# Tuning a minibinder against a DUF4178 domain

The binder covers a mixed surface of a DUF4178 domain-containing protein from Bacillota: strands bearing acidic, hydroxyl and hydrophobic side chains, loops with aromatic residues, and a short stretch of helix.

Target sequence: MLKTMECRDKKPMKVEFDVYTPINIEFGNWDISEDKTVYWRTGDFKKSLIEIGFAQKTGEIRSITLTLCENVYKSKEWNIENIEPIKGVPVLSIDRQQNETYIDEKGILNVYITDKTVYIQFSALEIESLIENNHVLFCLDCDDNICGVIINDVGDNEINILEQALK

Starting binder, 86 residues: MSDKFKKFEDSKEQQEFIEALEEFMEILIELAPGGSPHEQYEIIKVLREVFEALIKKFGIDDEEIEEILKRFFKKIFAKSSDKDKQ

A model of the two together, with the target as the first chain:
């Protein structure tokens, strides 16, 4: 689980869609030499897998990489209408005893695609709050764990690439 | 006409090439410096472009090349998740 401790200032980001690595998002001044990256991974690890990288010492988000997903839907299955987002990026709570590069937690993984929006769901819990960094929204549950990611303003070409990648 | 005769006349040779390419890809992933898919993303991007070009020279059409490479990457991602290097 990815518990958010605080929200810090917005960071530059790069969102890429690709047939072979379906979604890759990189945040800010990620530098491997500064602080080790820990990767939290969820899905079934055979047909679905998403990886979220964060700084080991600070808890700052560095990357989101969707590599596998079997459950892909063309319907809007999220409700954020009454949620005012907080602008920034989440900073995660750190386990001081965590020395592993990977934290693997089996879970659900679903992707929902509309004509301009992609929703990546990795928890069955409802979205209770949002942290917004430009056109990427971090979805938080009632315990402030990140439960999904919404990507807005996705172009037609990128939607086609994503659908081709996950087909 | 010549394109049709170039394509899939020796399925054994094609299969052996695809298997060798898969093994080479697994070796490259294992030999790469430790790190996340993010750190290796640019290397993987170059390798897929090279492999696409090589497979295309055997007369395999673009749709089949895409399916072959998607299968390769999906297999490698699943293996990396199950058997991470220490």
């Amino acid at each position: 689980m990815l518990k958010t401790m605080e929200c810090r200032d917005k960071k530059p980001m790069k969102v890429e869609f690709d047939v072979y690595t379906p979604i890759n998002i990189e945040f800010g001044n990620w530098d491997i030499s500064e602080d080790k990256t820990v990767y939290w991974r969820t899905g079934d690890f055979k047909k679905s897998l998403i990886e979220i990288g964060f700084a080991q010492k600070t808890g700052e988000i560095r990357s989101i990489t969707l590599t596998l997903c079997e459950n892909v839907y063309k319907s809007k299955e999220w409700n954020i209408e009454n949620i005012e987002p907080i602008k920034g990026v989440p900073v995660l709570s750190i386990d001081r005893q965590q020395n592993e590069t990977y934290i693997d937690e089996k879970g659900i993984l679903n992707v929902y695609i509309t004509d301009k929006t992609v929703y990546i769901q990795f928890s069955a819990l409802e979205i209770e709050s949002l942290i917004e960094n430009n056109h990427v929204l971090f979805c938080l549950d009632c315990d402030d764990n990140i439960c999904g990611v919404i990507i807005n303003d996705v172009g037609d070409n990128e939607i086609n690439i994503l659908e081709q990648a996950l087909k | 006409m010549s394109d049709k005769f170039k394509k899939f006349e020796d399925s054994k040779e094609q299969q052996e090439f695809i298997e060798a390419l898969e093994e080479f890809m697994e070796i490259l992933i294992e030999l790469a410096p430790g790190g996340s898919p993010h750190e290796q993303y640019e290397i993987i991007k170059v390798l897929r472009e090279v492999f696409e070009a090589l497979i295309k020279k055997f007369g395999i059409d673009d749709e089949e090349i895409e399916e072959i490479l998607k299968r390769f990457f999906k297999k490698i991602f699943a293996k990396s998740s199950d058997k991470d290097k220490q």

All structures and binding outcomes here are computed, and none is measured experimentally. Each mutant is made from the parent, the best design so far, and all replacements are in the binder.

## 1. G35Y + L69V + S80D

Binder Leu69 rests against target Tyr20, while Gly35 and Ser80 graze target Tyr102 and Arg41. Predicted affinity decreases, and no reliable pose emerges. The shorter valine may cover Tyr20 less well, although any of the replacements could be responsible.

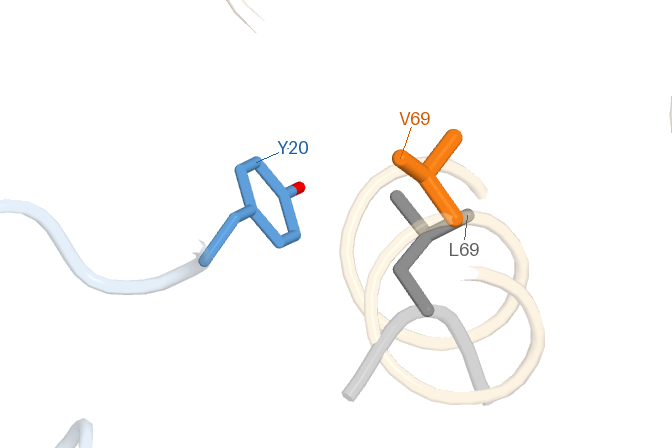
L69V beside target Tyr20, with the old side chain gray, the new one orange and target residues blue. Each close-up shows one of several predicted models, with close polar atoms joined by dashes; the text goes by what most predictions agree on, which may be fewer bonds.

## 2. E39S + K70R + S81K

Binder Lys70 touches target Val19, Tyr20 and Ala165 and hydrogen-bonds to the Gln164 backbone. Binder Ser81 meets target Phe45, and Glu39 has no steady partner. The combination is computed to be unfavorable. Its placement is uncertain, so contacts cannot explain why.

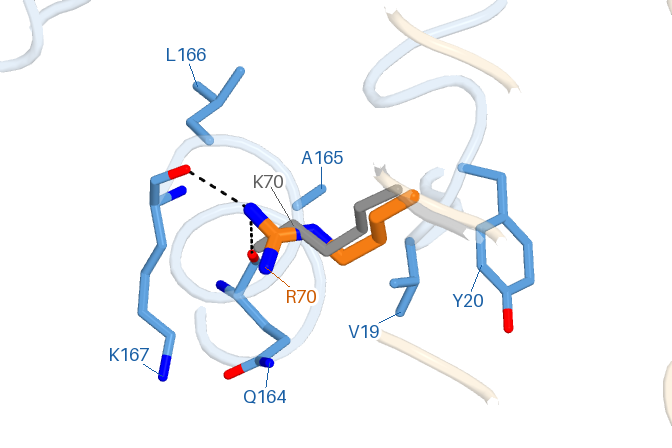
K70R near target Val19, Tyr20 and Gln164 to Lys167.

## 3. G35S + R48K + A78F

Binder Arg48 forms a salt bridge with target Asp18 and leans on Tyr20, while binder Gly35 and Ala78 only brush the surface. Predicted affinity is lower, with no dependable pose. Phenylalanine may be too bulky at position 78.

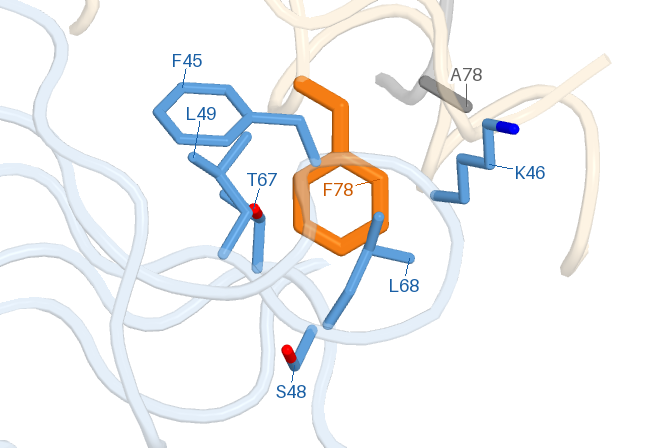
A78F laid onto the parent's pose, near target Phe45, Lys46 and Leu68.

## 4. G35K + I44Q + K85Q

Binder Gly35 grazes target Tyr102, and neither Ile44 nor Lys85 holds a contact. Predicted affinity increases, and this mutant becomes the parent. Of the new residues, only Gln85 finds a steady partner, hydrogen-bonding to target Asp104. That bond may help, but other contacts also change: binder Pro37 leaves target Glu51, and binder Glu52 loses its bond to target Tyr20.

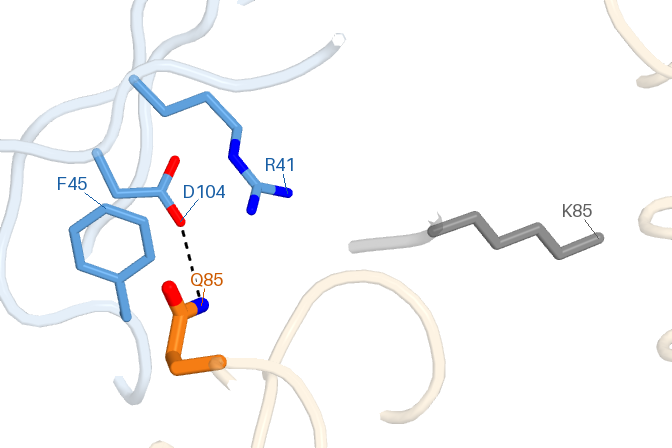
K85Q near target Asp104, with the old binder laid onto the new pose.

## 5. E39R + R48N + E66M

Binder Arg48 pairs with target Asp18, Glu66 lies against target Val19 and Tyr20, and Glu39 is free. Predicted affinity decreases sharply, and the model cannot settle on a pose. Disturbing two neighbors of the Tyr20 loop together may be the cause.

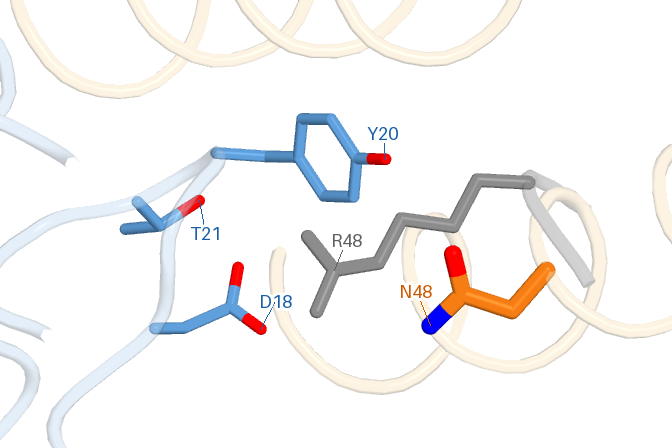
R48N laid onto the parent's pose, beside target Asp18, Tyr20 and Thr21.

## 6. E66I + F77S + A78Q

Binder Phe77 covers target Thr21, Thr67 and Leu68. On the same helix, Glu66 meets target Val19 and Tyr20, and Ala78 skims the surface. This mutant is far less likely to bind, by the model, and lacks a reliable pose. Serine probably cannot fill the space the ring leaves.

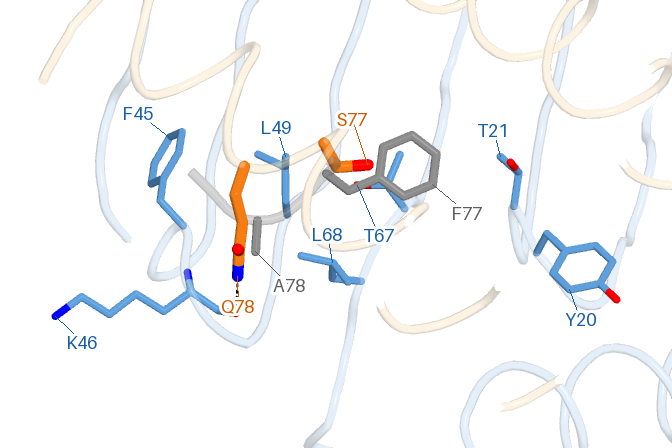
F77S + A78Q near target Thr21, Phe45, Thr67 and Leu68.

## 7. D3E + P37L + V50S + A78V

Binder Asp3, Pro37 and Val50 have no steady target contacts, and Ala78 brushes target Phe45, Lys46 and Leu68. The set is predicted to boost binding greatly and is carried forward.

Leu37 now nestles among target Leu49, Glu51, Thr65 and Thr67, its backbone hydrogen-bonding to Glu51. Val78 meets target Lys46, and binder Gly34 and Ser36 engage target Tyr102. Leucine plausibly contributes most, offering a nonpolar side chain and the backbone NH that proline lacks, but no mutant isolates it.

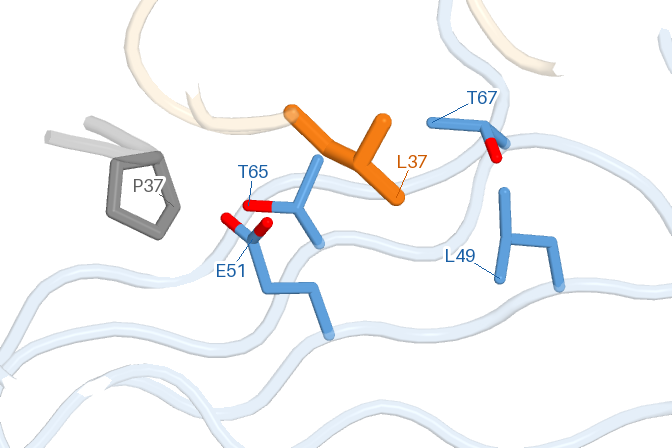
P37L among target Leu49, Glu51, Thr65 and Thr67, with the old binder laid onto the new pose.

## 8. G34D + Y41F + K70R

Binder Gly34 bonds through its backbone to target Tyr102, Tyr41 hydrogen-bonds to target Glu16, and Lys70 reaches the target Gln164 backbone. Predicted affinity is much lower. Asp34 keeps its bond, but Phe41 and Arg70 lose theirs, and packing against target Leu68 is lost. Aspartate may strain a loop that needs glycine's flexibility.

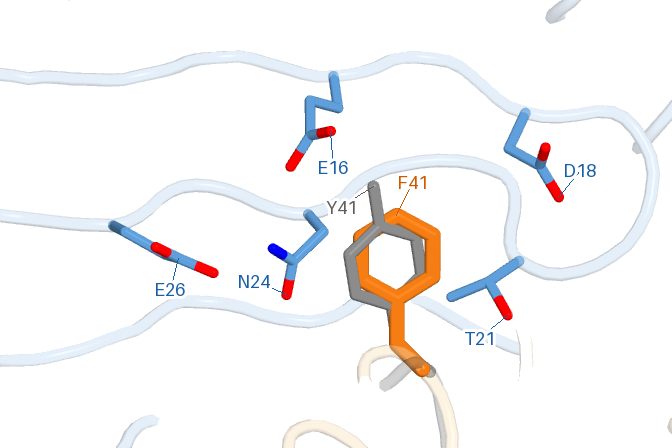
Y41F near target Glu16, Asp18, Thr21 and Asn24.

## 9. Y41F + K70R + F77Y

Two of those replacements return, joined by one at binder Phe77, which contacts target Tyr20, Thr21, Thr67 and Leu68. Predicted affinity is essentially unchanged, and the parent stays. Tyr77 adds hydrogen bonds to target Thr21 and the Tyr20 backbone, while Arg70 bonds to the backbone of target Gln164, Ala165 and Lys167. These gains may offset the missing bond at position 41, or G34D may have been the main fault in mutant 8.

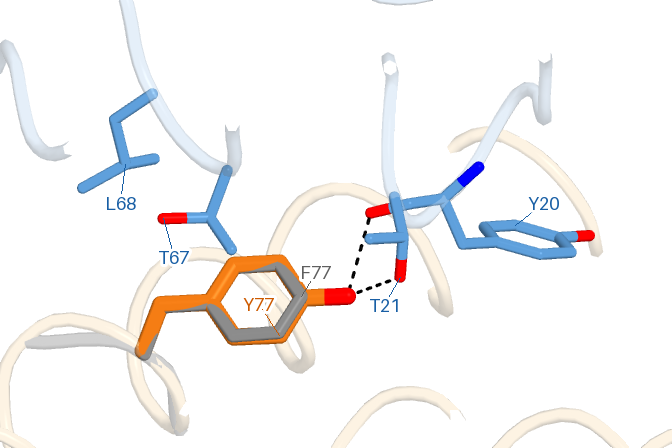
F77Y among target Tyr20, Thr21, Thr67 and Leu68.

## 10. I65T + K74Q + S80R

Binder Lys74 lies against target Leu68, Ser80 grazes target Arg41, and Ile65 has no steady partner. The result is computed to be strongly unfavorable. The pose shifts, Gln74 leaves Leu68, and binder Gln44 and Glu66 slip off target Tyr20. Lysine's long chain may have steadied the helix, or Ile65 may support the binder's fold.

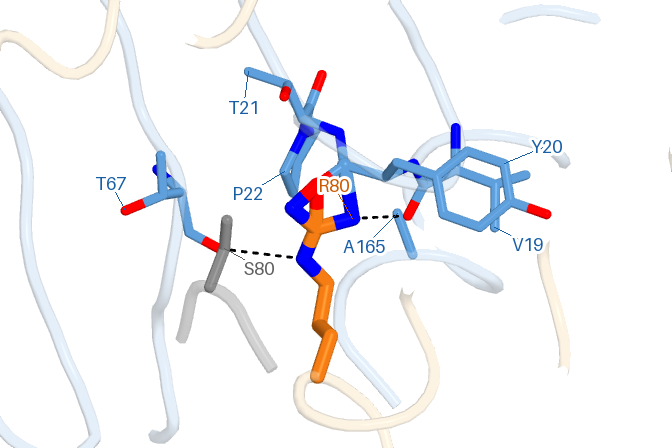
S80R with target Val19 to Pro22, Thr67 and Ala165, the old binder laid onto the new pose.

## 11. Y41K + F77V + D84E

The rings of binder Tyr41 and Phe77 both touch target Thr21, while Asp84 is free. Predicted affinity decreases steeply. Lys41 forms a salt bridge with target Glu16, but Val77 no longer reaches target Tyr20 or Thr21. The charge pair apparently cannot make up for lost aromatic packing.

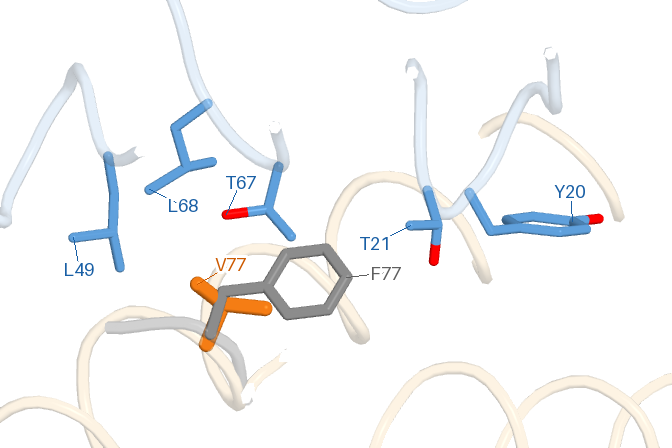
F77V near target Tyr20, Thr21, Thr67 and Leu68.

## 12. K35M + Y41H + E66Q

Binder Lys35 brushes target Tyr102, Tyr41 covers target Glu16, Thr21 and Asn24, and Glu66 meets target Val19 and Tyr20. These replacements are predicted to diminish binding greatly. His41 hydrogen-bonds to each of tyrosine's partners, yet Gln66 disengages and binder Phe77 leaves target Leu68. Again, polar gains seem a poor exchange for packing.

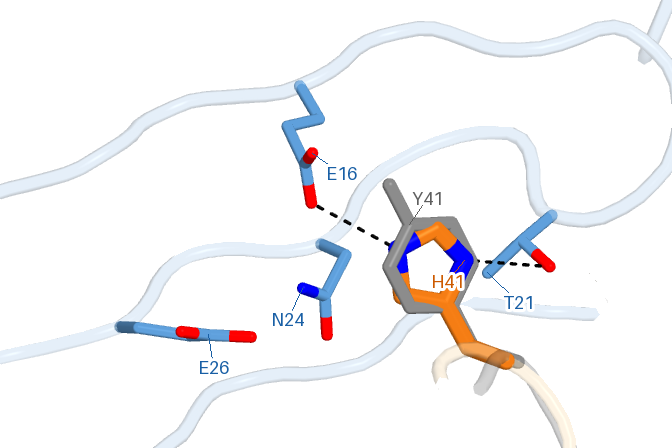
Y41H beside target Glu16, Thr21 and Asn24.

## 13. L37K + H38N + R48Q

Binder Leu37 sits on the target's strands, His38 hydrogen-bonds to target Glu26 and touches Trp30 and Ser63, and binder Arg48 pairs with target Asp18. Predicted affinity is far lower, with no trustworthy pose. Burying a charge in leucine's place while removing the adjacent ring is probably costly.

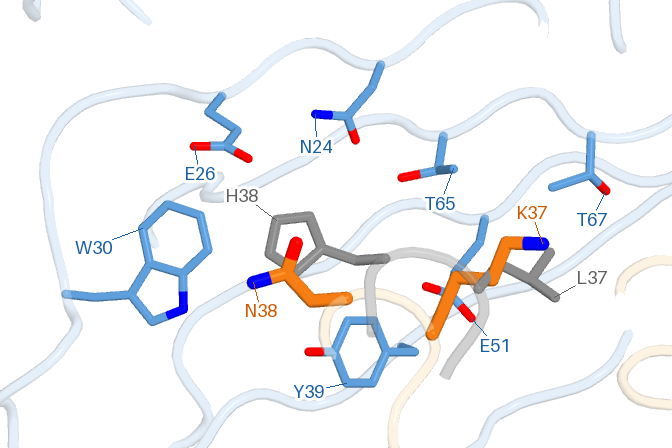
L37K + H38N laid onto the parent's pose, near target Glu26, Trp30 and Glu51.

## 14. K35F + K83R + D84E

In the binder's loops, Lys35 grazes target Tyr102, Lys83 touches target Asp104, and Asp84 is free. This mutant is less likely to bind, by the model. Arg83 gains a salt bridge with Asp104, but binder Gly34 loses its bond to Tyr102. A peripheral charge pair may be worth little when water competes for it.

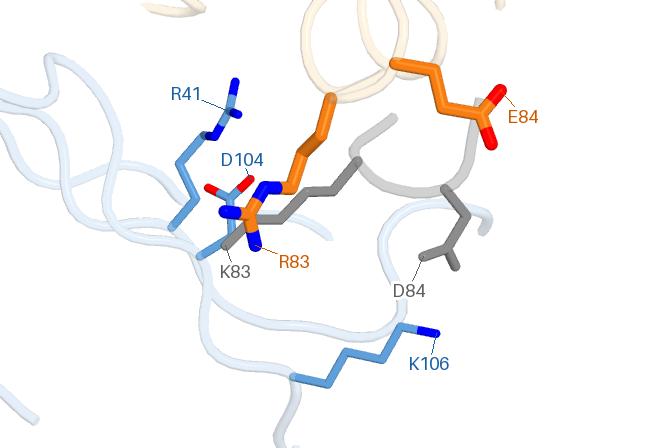
K83R + D84E near target Arg41, Asp104 and Lys106.

## 15. H38Y + R48Y + V78W + S81A

Binder His38, Arg48 and Val78 contact target Glu26, Asp18 and Lys46 respectively, and Ser81 meets target Phe45 and Leu49. Predicted affinity decreases markedly. Tyr38 keeps histidine's partners and Trp78 bonds to the target Phe45 backbone, but Tyr48 loses the salt bridge and Ala81 leaves target Leu49. Three larger rings may crowd the interface, though the contacts show no single cause.

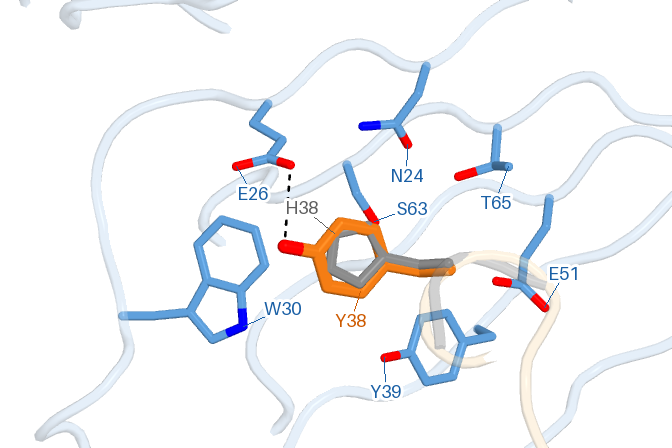
H38Y near target Asn24, Glu26, Trp30 and Ser63.

## 16. K35R + S36D + Y41W

Binder Ser36 touches target Tyr39 and Tyr102, Lys35 skims the latter, and Tyr41 bonds to target Glu16. The combination is computed to be highly unfavorable. Trp41 keeps that bond, but the pose shifts, placing Asp36 near the like charge of target Asp31 and costing binder Leu37 its bond to target Glu51. Aspartate likely suits this acidic neighborhood poorly.

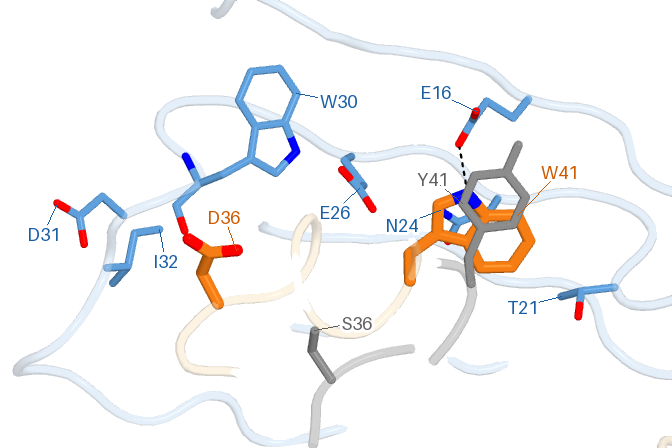
Y41W + S36D near target Glu16, Trp30 and Asp31, with the old binder laid onto the new pose.

## 17. S36L + L37E + H38Y + F77E

Binder Ser36, Leu37 and His38 span target Tyr102, Glu51 and Trp30, while Phe77 lies between target Tyr20 and Leu68. Predicted affinity is much lower, and the pose is unresolved. The glutamates would put charges in packed sites, one beside target Glu51, which probably explains the loss.

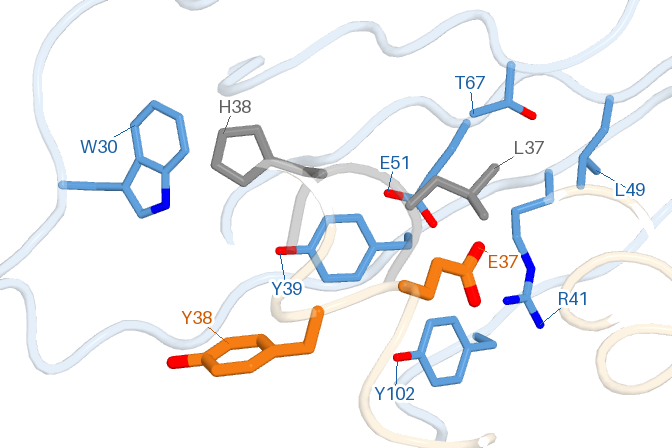
H38Y + L37E laid onto the parent's pose, near target Trp30, Leu49 and Glu51.

## 18. R48S + E66T + K70R

Binder Arg48, Glu66 and Lys70 surround target Tyr20, with Arg48 also bridging to target Asp18. Predicted affinity is higher, and the replacements are kept. All three new residues still touch Tyr20, so the lost salt bridge appears dispensable here. Arg70 bonds to the backbone of target Gln164, Ala165 and Lys167, as suits a multiple hydrogen-bond donor at a helix end. However, it did so in mutant 9 without a net gain, so credit belongs to the combination.

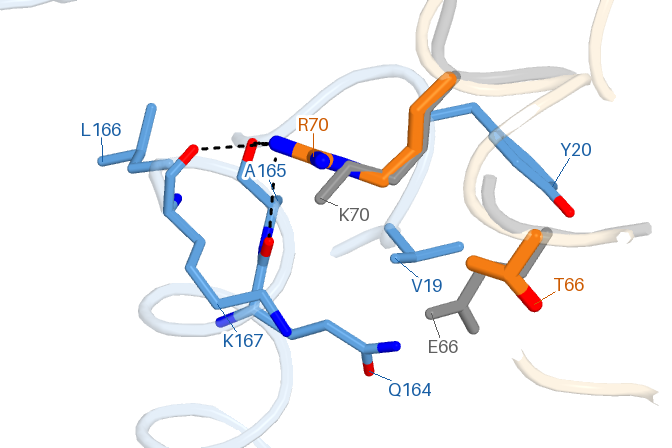
K70R + E66T near target Val19, Tyr20 and Gln164 to Lys167.

## What the target wants

Mutant 18 is the best design, combining the replacements of mutants 4, 7 and 18. Its interface is confidently modelled, and its predicted affinity is far higher than the starting binder's.

Final sequence: MSEKFKKFEDSKEQQEFIEALEEFMEILIELAPGKSLHEQYEIQKVLSESFEALIKKFGIDDEEITEILRRFFKKIFVKSSDKDQQ

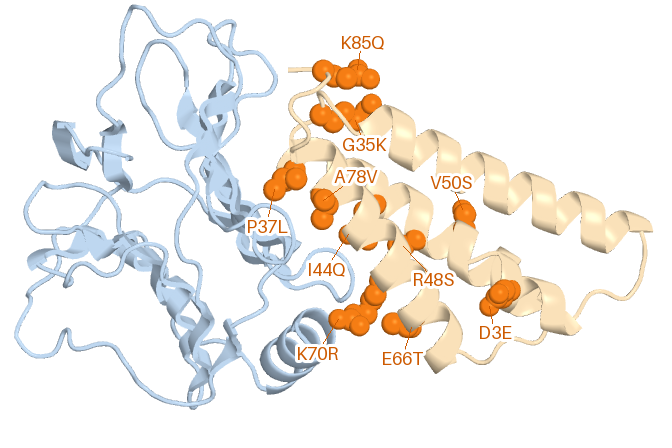
The final complex, with the target pale blue, the binder pale orange and side chains that differ from the start as orange spheres.

The predictions favor a binder with nonpolar Leu37 on the target's strands, His38 against target Glu26 and Trp30, and a phenylalanine or tyrosine ring at positions 41 and 77. Small binder residues, Gly34 and Ser36, offer backbone bonds to target Tyr102.

They also favor enclosing target Tyr20 with binder Gln44, Ser48, Thr66, Leu69, Arg70 and Phe73, the arginine reaching on to the target's helix end. Binder Lys74, Val78 and Ser81 extend the packing to target Leu68, Lys46 and Phe45.

Predicted affinity is lower in mutants with acids at binder positions 34 or 36, either charge at 37, small or charged residues at 77, or large rings at 78. Since replacements always come in groups, these warnings are inferences. Overall, the predictions favor preserving close packing over adding salt bridges or hydrogen bonds at its expense.